The target was a nucleotidyltransferase from Methylobacteriaceae.

Target sequence: MRHSPMSDPKPMRKARGSPFPDDLTERGVRAFLDRIGGHYPIREVFLFGSRARGTHQADSDADLAIVLDGDSADRSRVSGEMAEIAFDILMETGLLVQALPLWESEWRDTERFPNPLLIESIRRDGARL

Starting minibinder: MSESAERAERELDELMEEIRTGKVRDVSEFRRRFREIVKANPGVDLEAAKRRFVAAYLELESQ

Here is the predicted structure of the unmutated complex.
Amino acid sequence: MRHSPMSDPKPMRKARGSPFPDDLTERGVRAFLDRIGGHYPIREVFLFGSRARGTHQADSDADLAIVLDGDSADRSRVSGEMAEIAFDILMETGLLVQALPLWESEWRDTERFPNPLLIESIRRDGARL
Amino acid sequence: MSESAERAERELDELMEEIRTGKVRDVSEFRRRFREIVKANPGVDLEAAKRRFVAAYLELESQ
Repeated sequence: MRHSPMSDPKPMRKARGSPFPDDLTERGVRAFLDRIGGHYPIREVFLFGSRARGTHQADSDADLAIVLDGDSADRSRVSGEMAEIAFDILMETGLLVQALPLWESEWRDTERFPNPLLIESIRRDGARL
Repeated sequence: MSESAERAERELDELMEEIRTGKVRDVSEFRRRFREIVKANPGVDLEAAKRRFVAAYLELESQ
């Protein structure tokens, strides 16, 4: 017997169920996040782009924003490390995760990032994971 | 190194050159081409392929 929504409305964070548009996205993104967990000071993660909007094709990338504590650091090194993990996930699942490392300082002040409009779009349309 | 691994390395090197010269600028095209090369060459050296993948990814991200 399933729960009745009339007796206990779901919290807003769970009102829509999964933040993922399909099983492939969920498997690939969860596998990716499990691999980076514990290695970075992650504050927040957002799924963004076409898969967050539900406008994606089957072969679209999965775009993730990985918001790290602190100020910006060596983005190329972190991007490269995350790209190594993305390669493993691509081989395992067929999903390419495009991970964008951001720092809290850029998240709070988008002009510190080279493409502020991208951060603004993630805030507007991204799904917090 | 097997024949399949040698072919994969040659084809990946060609793709890397296309990225460097601007013939391939789109991540989706890179991903499609990369996957096709790996699938066509089951003897591929995955560690070497990973190094090229990361280099290409960073190159495209910087553009």

Every structure here, and every verdict on whether a mutation helped, hurt or left binding alone, came from computation rather than measurement.

The first candidate was V54M, and the predicted change in binding was a large decrease. V54, on the binder's third helix, had nestled against G80, A83 and E84 of a target helix, but with methionine the complex could not be modelled reliably. Glycine and alanine let a partner helix approach closely, so the longer side chain probably had too little room.

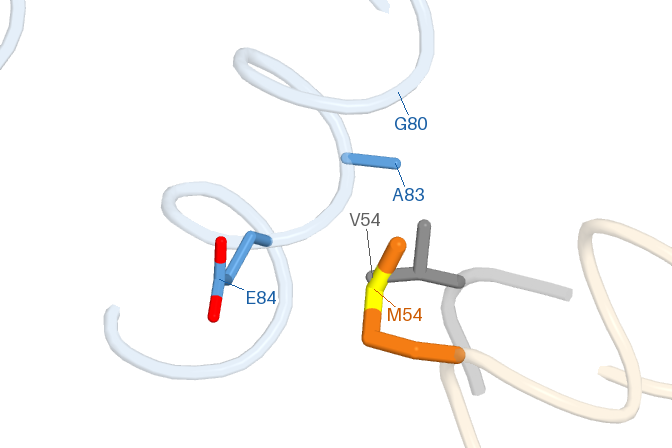
V54M near target G80, A83 and E84, with the old side chain gray, the new one orange and target residues blue. Throughout, dashed lines are the polar contacts of just the one model drawn; only those that persist from model to model count as bonds in the text.

The model suggested that F53Y, one position earlier, did not affect recognition of the target. Phenylalanine had rested against target F87 and L96. Tyrosine kept F87 and traded L96 for A83, while binder Y57 lost touch with target Q98. The aromatic contact with F87 survived, and the added hydroxyl brought no evident benefit.

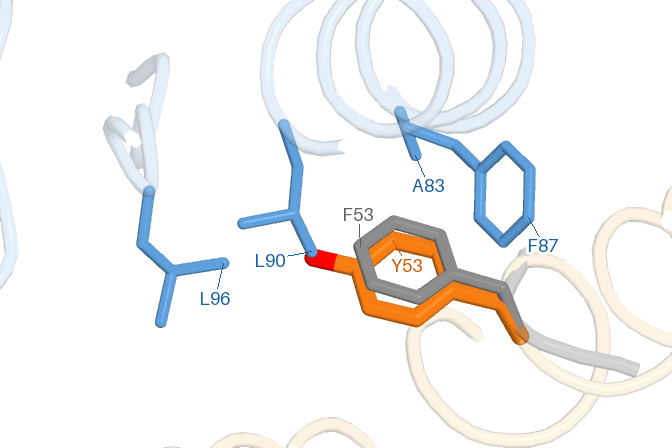
F53Y with target A83, F87, L90 and L96.

With E61K introduced near the end of the third helix, predicted binding held steady. The glutamate had hydrogen-bonded to target S79, whereas lysine formed a salt bridge with target D61 and leaned on Q98. The pose shifted, bringing binder V27 and F30 against the target's hydrophobic surface but costing contacts at binder R31, V54 and Y57. The gains and losses may have cancelled.

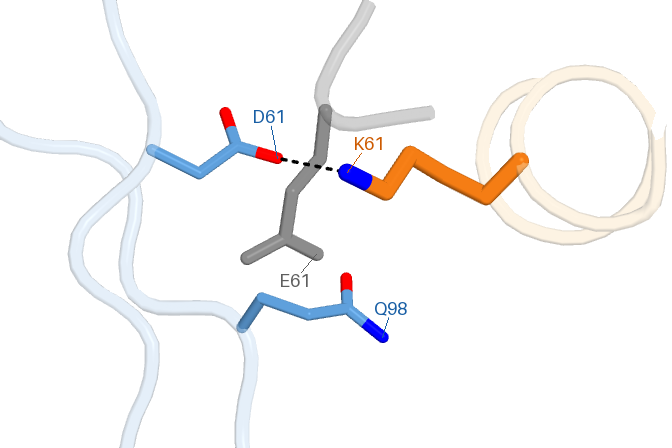
E61K with target D61 and Q98, the old binder laid onto the new pose.

A49R sharply weakened predicted binding. The small alanine on the third helix had sat against target F87, and the arginine version gave no trustworthy bound arrangement. A long, charged side chain was probably a poor neighbor for that hydrophobic ring.

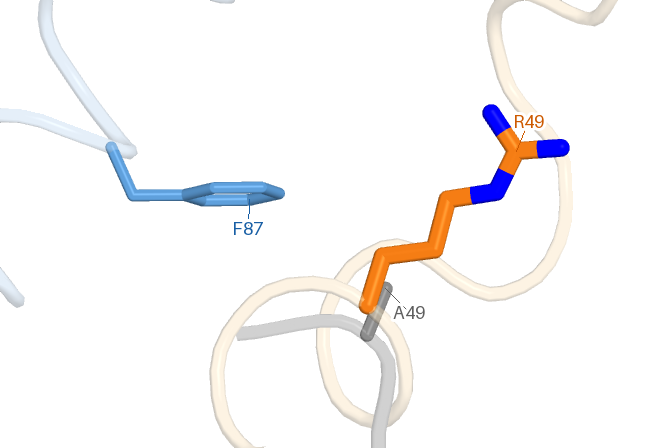
A49R beside target F87.

The Y57R variant was built from the running best, still the starting design, and was predicted to bind neither more nor less strongly. Tyrosine on the third helix had contacted target A83 and Q98 and hydrogen-bonded to the backbone of A99. Arginine lost the hydrogen bond but kept the other contacts, suggesting that its long stem could stand in for the ring.

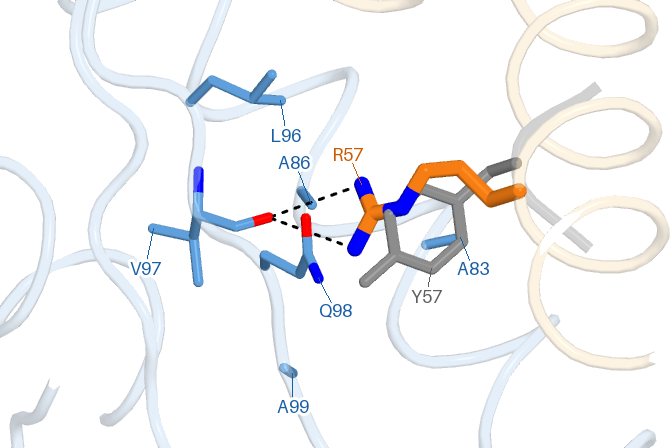
Y57R among target residues including A83, Q98 and A99.

For R35Y, on the second helix, the computed change in binding was a large increase. Arginine had lain against target L90, and tyrosine reached both L90 and M91. A plausible reading was that this hydrophobic stretch of target helix preferred an uncharged neighbor, though this comparison could not separate gaining the ring from losing the arginine. R35Y was carried forward as the running best.

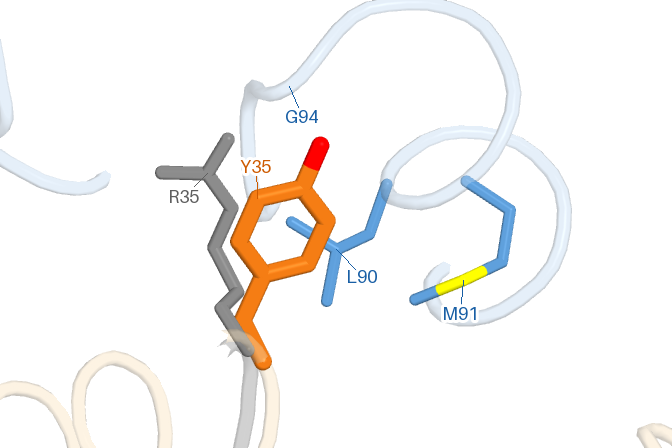
R35Y with target L90, M91 and G94.

According to the model, S28N hindered recognition of the target. In the running best, this second-helix serine hydrogen-bonded to D61 in a target loop. Asparagine only grazed D59, S60 and D61, and a contact gained between binder A49 and target F87 did not compensate. The short hydroxyl side chain seemed better placed to meet the aspartate, and serine stayed.

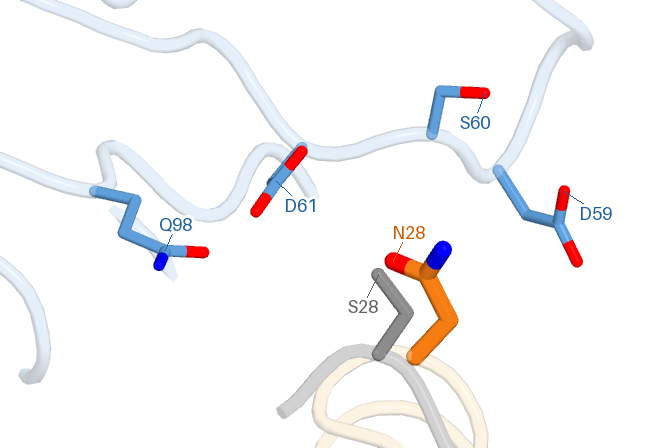
S28N near target D59, S60, D61 and Q98.

Introducing R31M, a turn further along, gave tighter predicted binding. Arginine had formed a salt bridge with target D61, hydrogen-bonded to the backbone of D59 and touched L90 and L96. Methionine gave up the polar bonds and simply lay against D61 and L96. Binder R32 gained contact with target D59 and binder A49 with F87, while binder F53 lost L96.

A salt bridge has to repay the cost of pulling charged groups out of water, and beside these leucines it may not have done so. R31M joined R35Y in the running best.

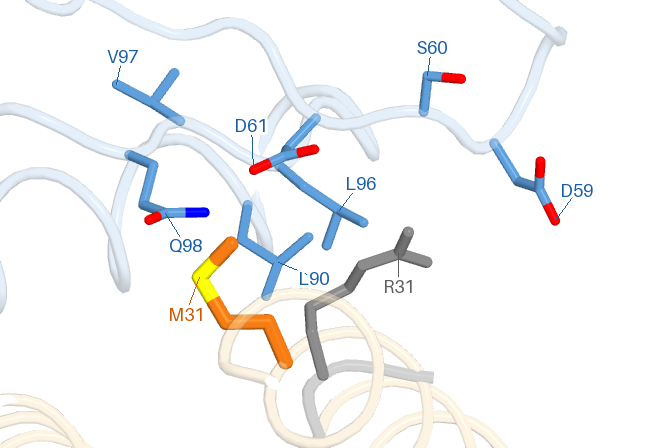
R31M among target residues including D59, D61, L90 and L96.

V27T had no appreciable effect on predicted binding. Valine and threonine at this second-helix position both rested against Q98 on a target strand. They have nearly the same shape, and a polar glutamine could plausibly accept either a methyl or a hydroxyl nearby.

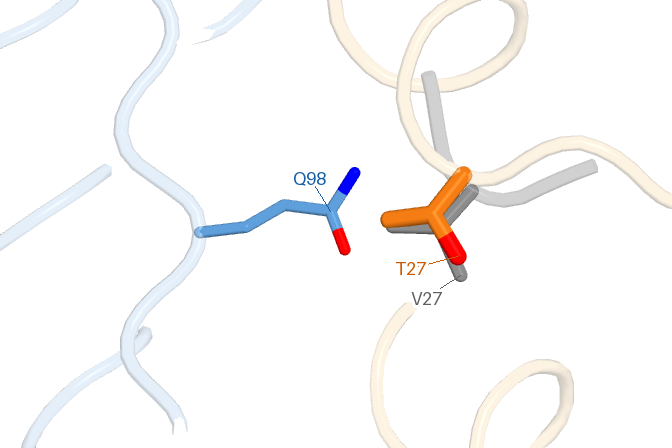
V27T beside target Q98.

The F34V variant, made from the running best, came out as neither the stronger nor the weaker binder in the prediction. The second-helix phenylalanine had pressed against target F87, which valine hardly reached, and binder F53 exchanged target L90 for A83. The ring may have been dispensable because binder A49, K50 and F53 still surrounded F87.

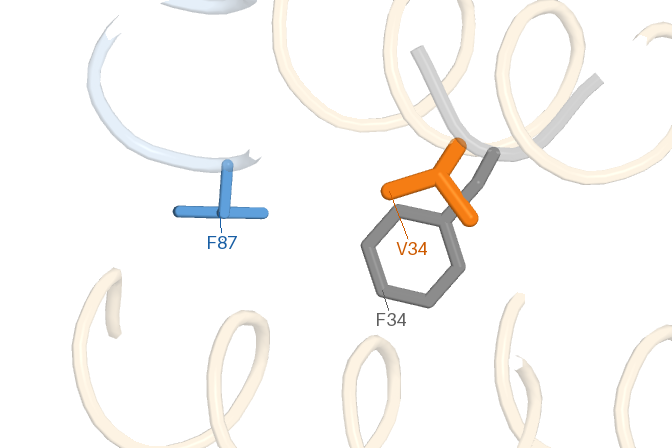
F34V beside target F87.

For E3A, the computed change in binding was essentially nil. This position lay on the binder's first helix, and neither glutamate nor alanine made lasting contact with the target, so there was little at the interface to alter.

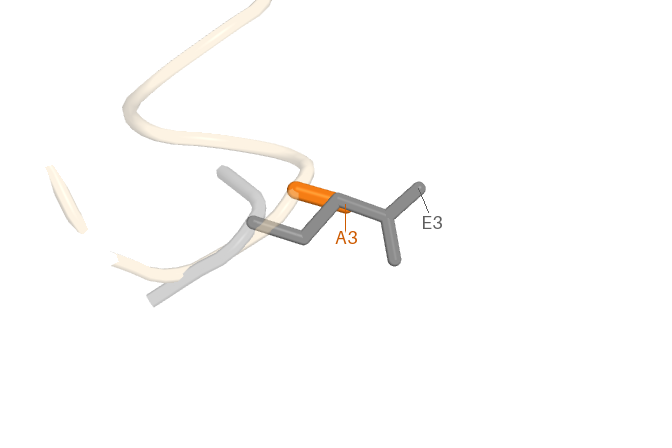
E3A, with no target residue close enough to be drawn.

The model indicated that E61L left recognition of the target unchanged. Leucine could not reproduce the glutamate's hydrogen bond to target S79 and only brushed that residue. As with lysine earlier, the bond appeared expendable, perhaps because water competes well for polar groups at the rim of an interface.

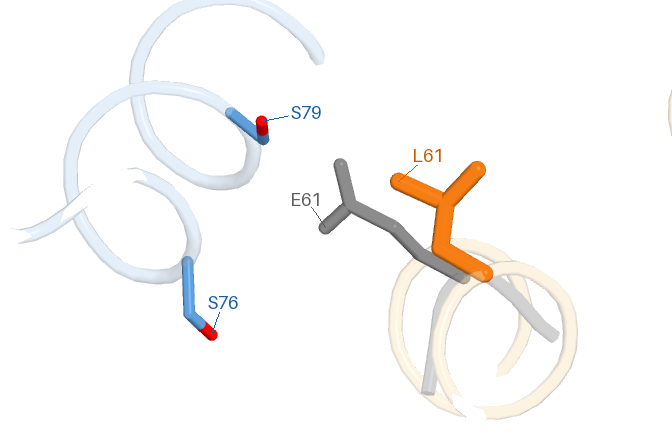
E61L near target S76 and S79.

When Y35W was introduced, predicted binding stayed level. Tyrosine in the running best covered target L90, M91 and G94, and tryptophan added L96. Hydrogen bonds appeared from binder S28 to target Q98 and from binder Y57 to the A99 backbone, but binder R32 lost its salt bridge to D59 and binder F53 lost L90. The larger ring fitted without a net gain.

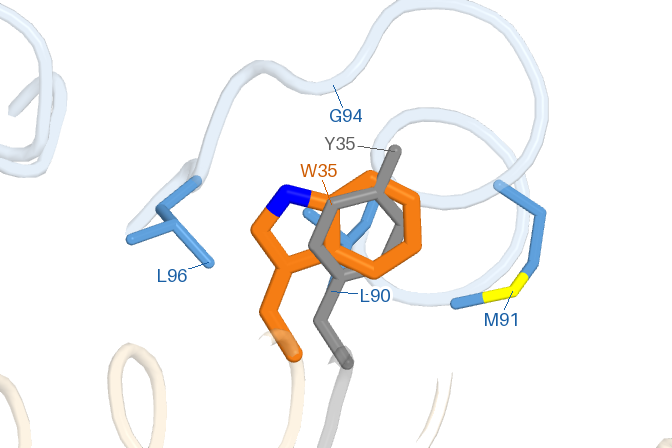
Y35W with target L90, M91, G94 and L96.

Y35V made no real difference to predicted binding. Valine kept target L90 and M91, gave up G94 and picked up F87, which binder V38 now also touched. Binder R32 moved its salt bridge from target D59 to D61, and binder S28 hydrogen-bonded to target Q98 as binder V27 left it. An aromatic ring thus seemed unnecessary at position 35.

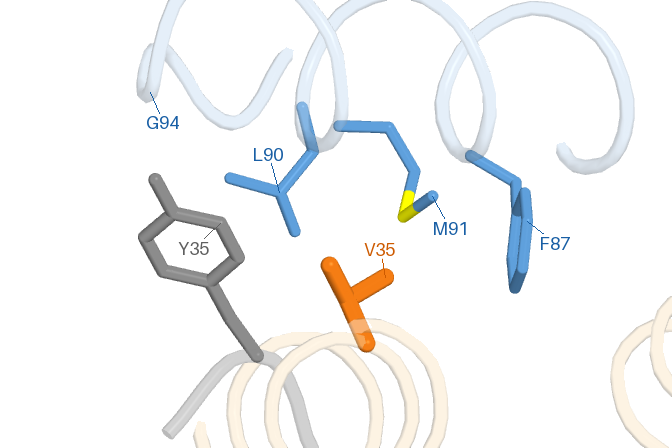
Y35V with target F87, L90, M91 and G94.

The Y35L variant was also built from the running best, and it was predicted to be by far the weaker binder. Leucine held only target L90, losing M91 and G94. Binder V38 also lost M91, while binder M31 gained L90. Uncovering M91 may have contributed, but the contacts did not really explain so large a drop when both valine and tryptophan were tolerated.

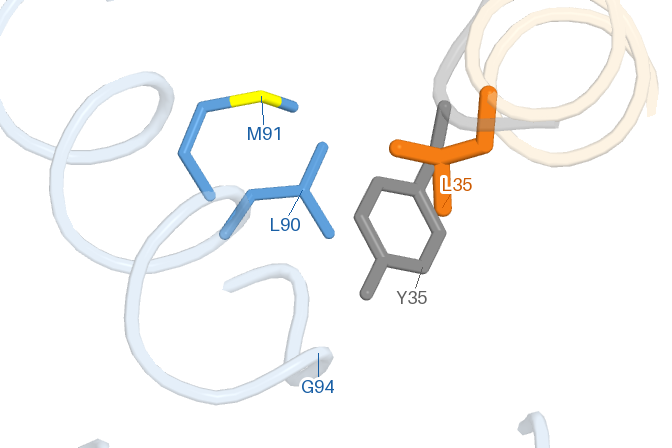
Y35L with target L90, M91 and G94.

E61I produced no notable change in computed binding. Like leucine, isoleucine gave up the hydrogen bond to target S79 and made only glancing contact with it. Acidic, basic and hydrophobic side chains had now all fared alike at this end of the binder.

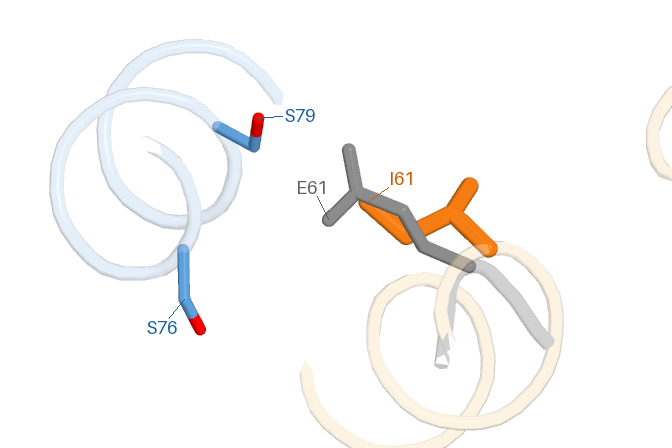
E61I near target S76 and S79.

The model suggested that M31S did not alter recognition of the target. Serine kept the methionine's contact with target L96 but not D61. The contact of binder A49 with target F87 and the hydrogen bond from binder E61 to target S79 also disappeared. Since so small a residue sufficed, the earlier gain at position 31 probably owed more to removing arginine than to adding methionine.

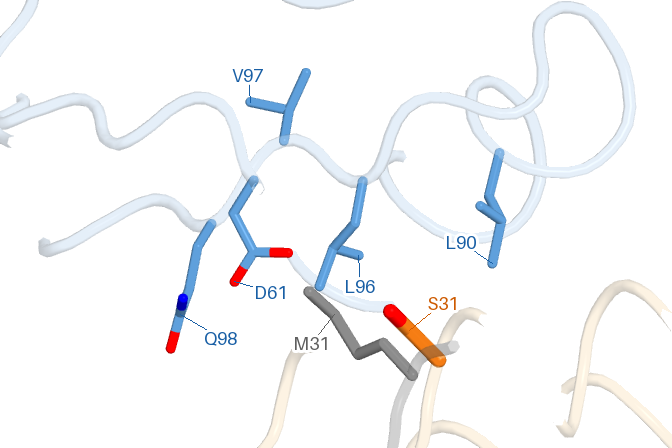
M31S among target residues including D61, L90 and L96.

With Y35G in place, predicted binding again held steady. Glycine scarcely met target L90 and M91, but binder K39 came to lie against M91 and binder S28 against target D61. Binder A49 lost target F87, and binder F53 lost L90. That a residue with no side chain could match tyrosine suggested that shedding arginine accounted for much of the original gain. Neighbors may have covered M91 instead, though leucine's result remained a puzzle.

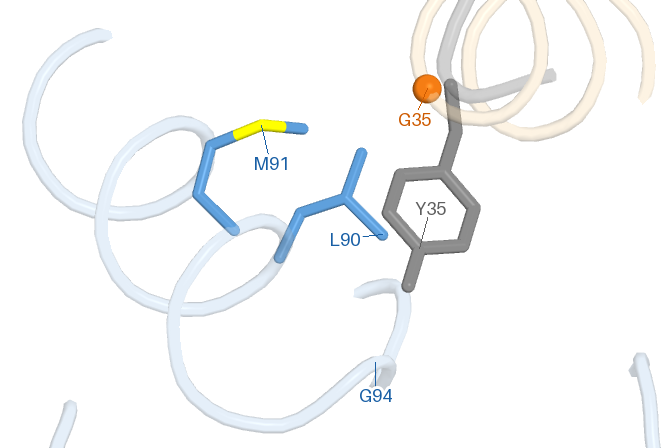
Y35G with target L90, M91 and G94.

A49M had no meaningful effect on predicted binding. Methionine touched target F87 as alanine had, while binder M31 gained target V97 and binder F53 lost L90. The position could therefore take a longer side chain, hinting that arginine's trouble had been its charge or its broad tip, although that mutation was made in the starting design.

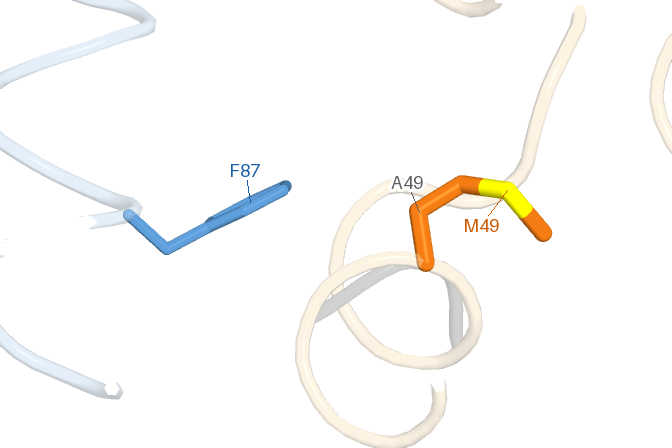
A49M beside target F87.

The best design overall carried just R31M and R35Y. It was predicted to bind far better than the starting design, with a confidently modelled interface.

Final sequence: MSESAERAERELDELMEEIRTGKVRDVSEFMRRFYEIVKANPGVDLEAAKRRFVAAYLELESQ

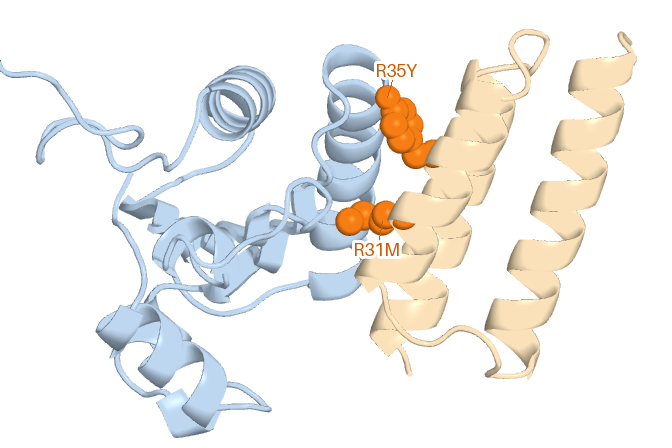
The final complex, with the target pale blue, the binder pale orange and the side chains that differ from the start as orange spheres.

Taken together, the predictions favored a binder whose second and third helices covered the target's hydrophobic patch at F87, L90, M91 and L96. Binder F34, A49, K50 and F53 surrounded F87, with K50 also forming a salt bridge to target D88, while V54, Y57 and L58 followed the target helix past S79, G80 and A83. K50 and L58 were never varied, so their importance was untested.

The clearest preference was for uncharged residues in place of arginine at binder positions 31 and 35: methionine or serine at 31, and tyrosine, tryptophan, valine or even glycine at 35. The predictions also favored a compact valine at 54, alanine or methionine at 49, and serine at 28 facing target D61. Positions 27, 34, 53, 57 and 61 tolerated the substitutions tried. The choices they argued against were arginine at 31, 35 or 49, methionine at 54, asparagine at 28 and leucine at 35.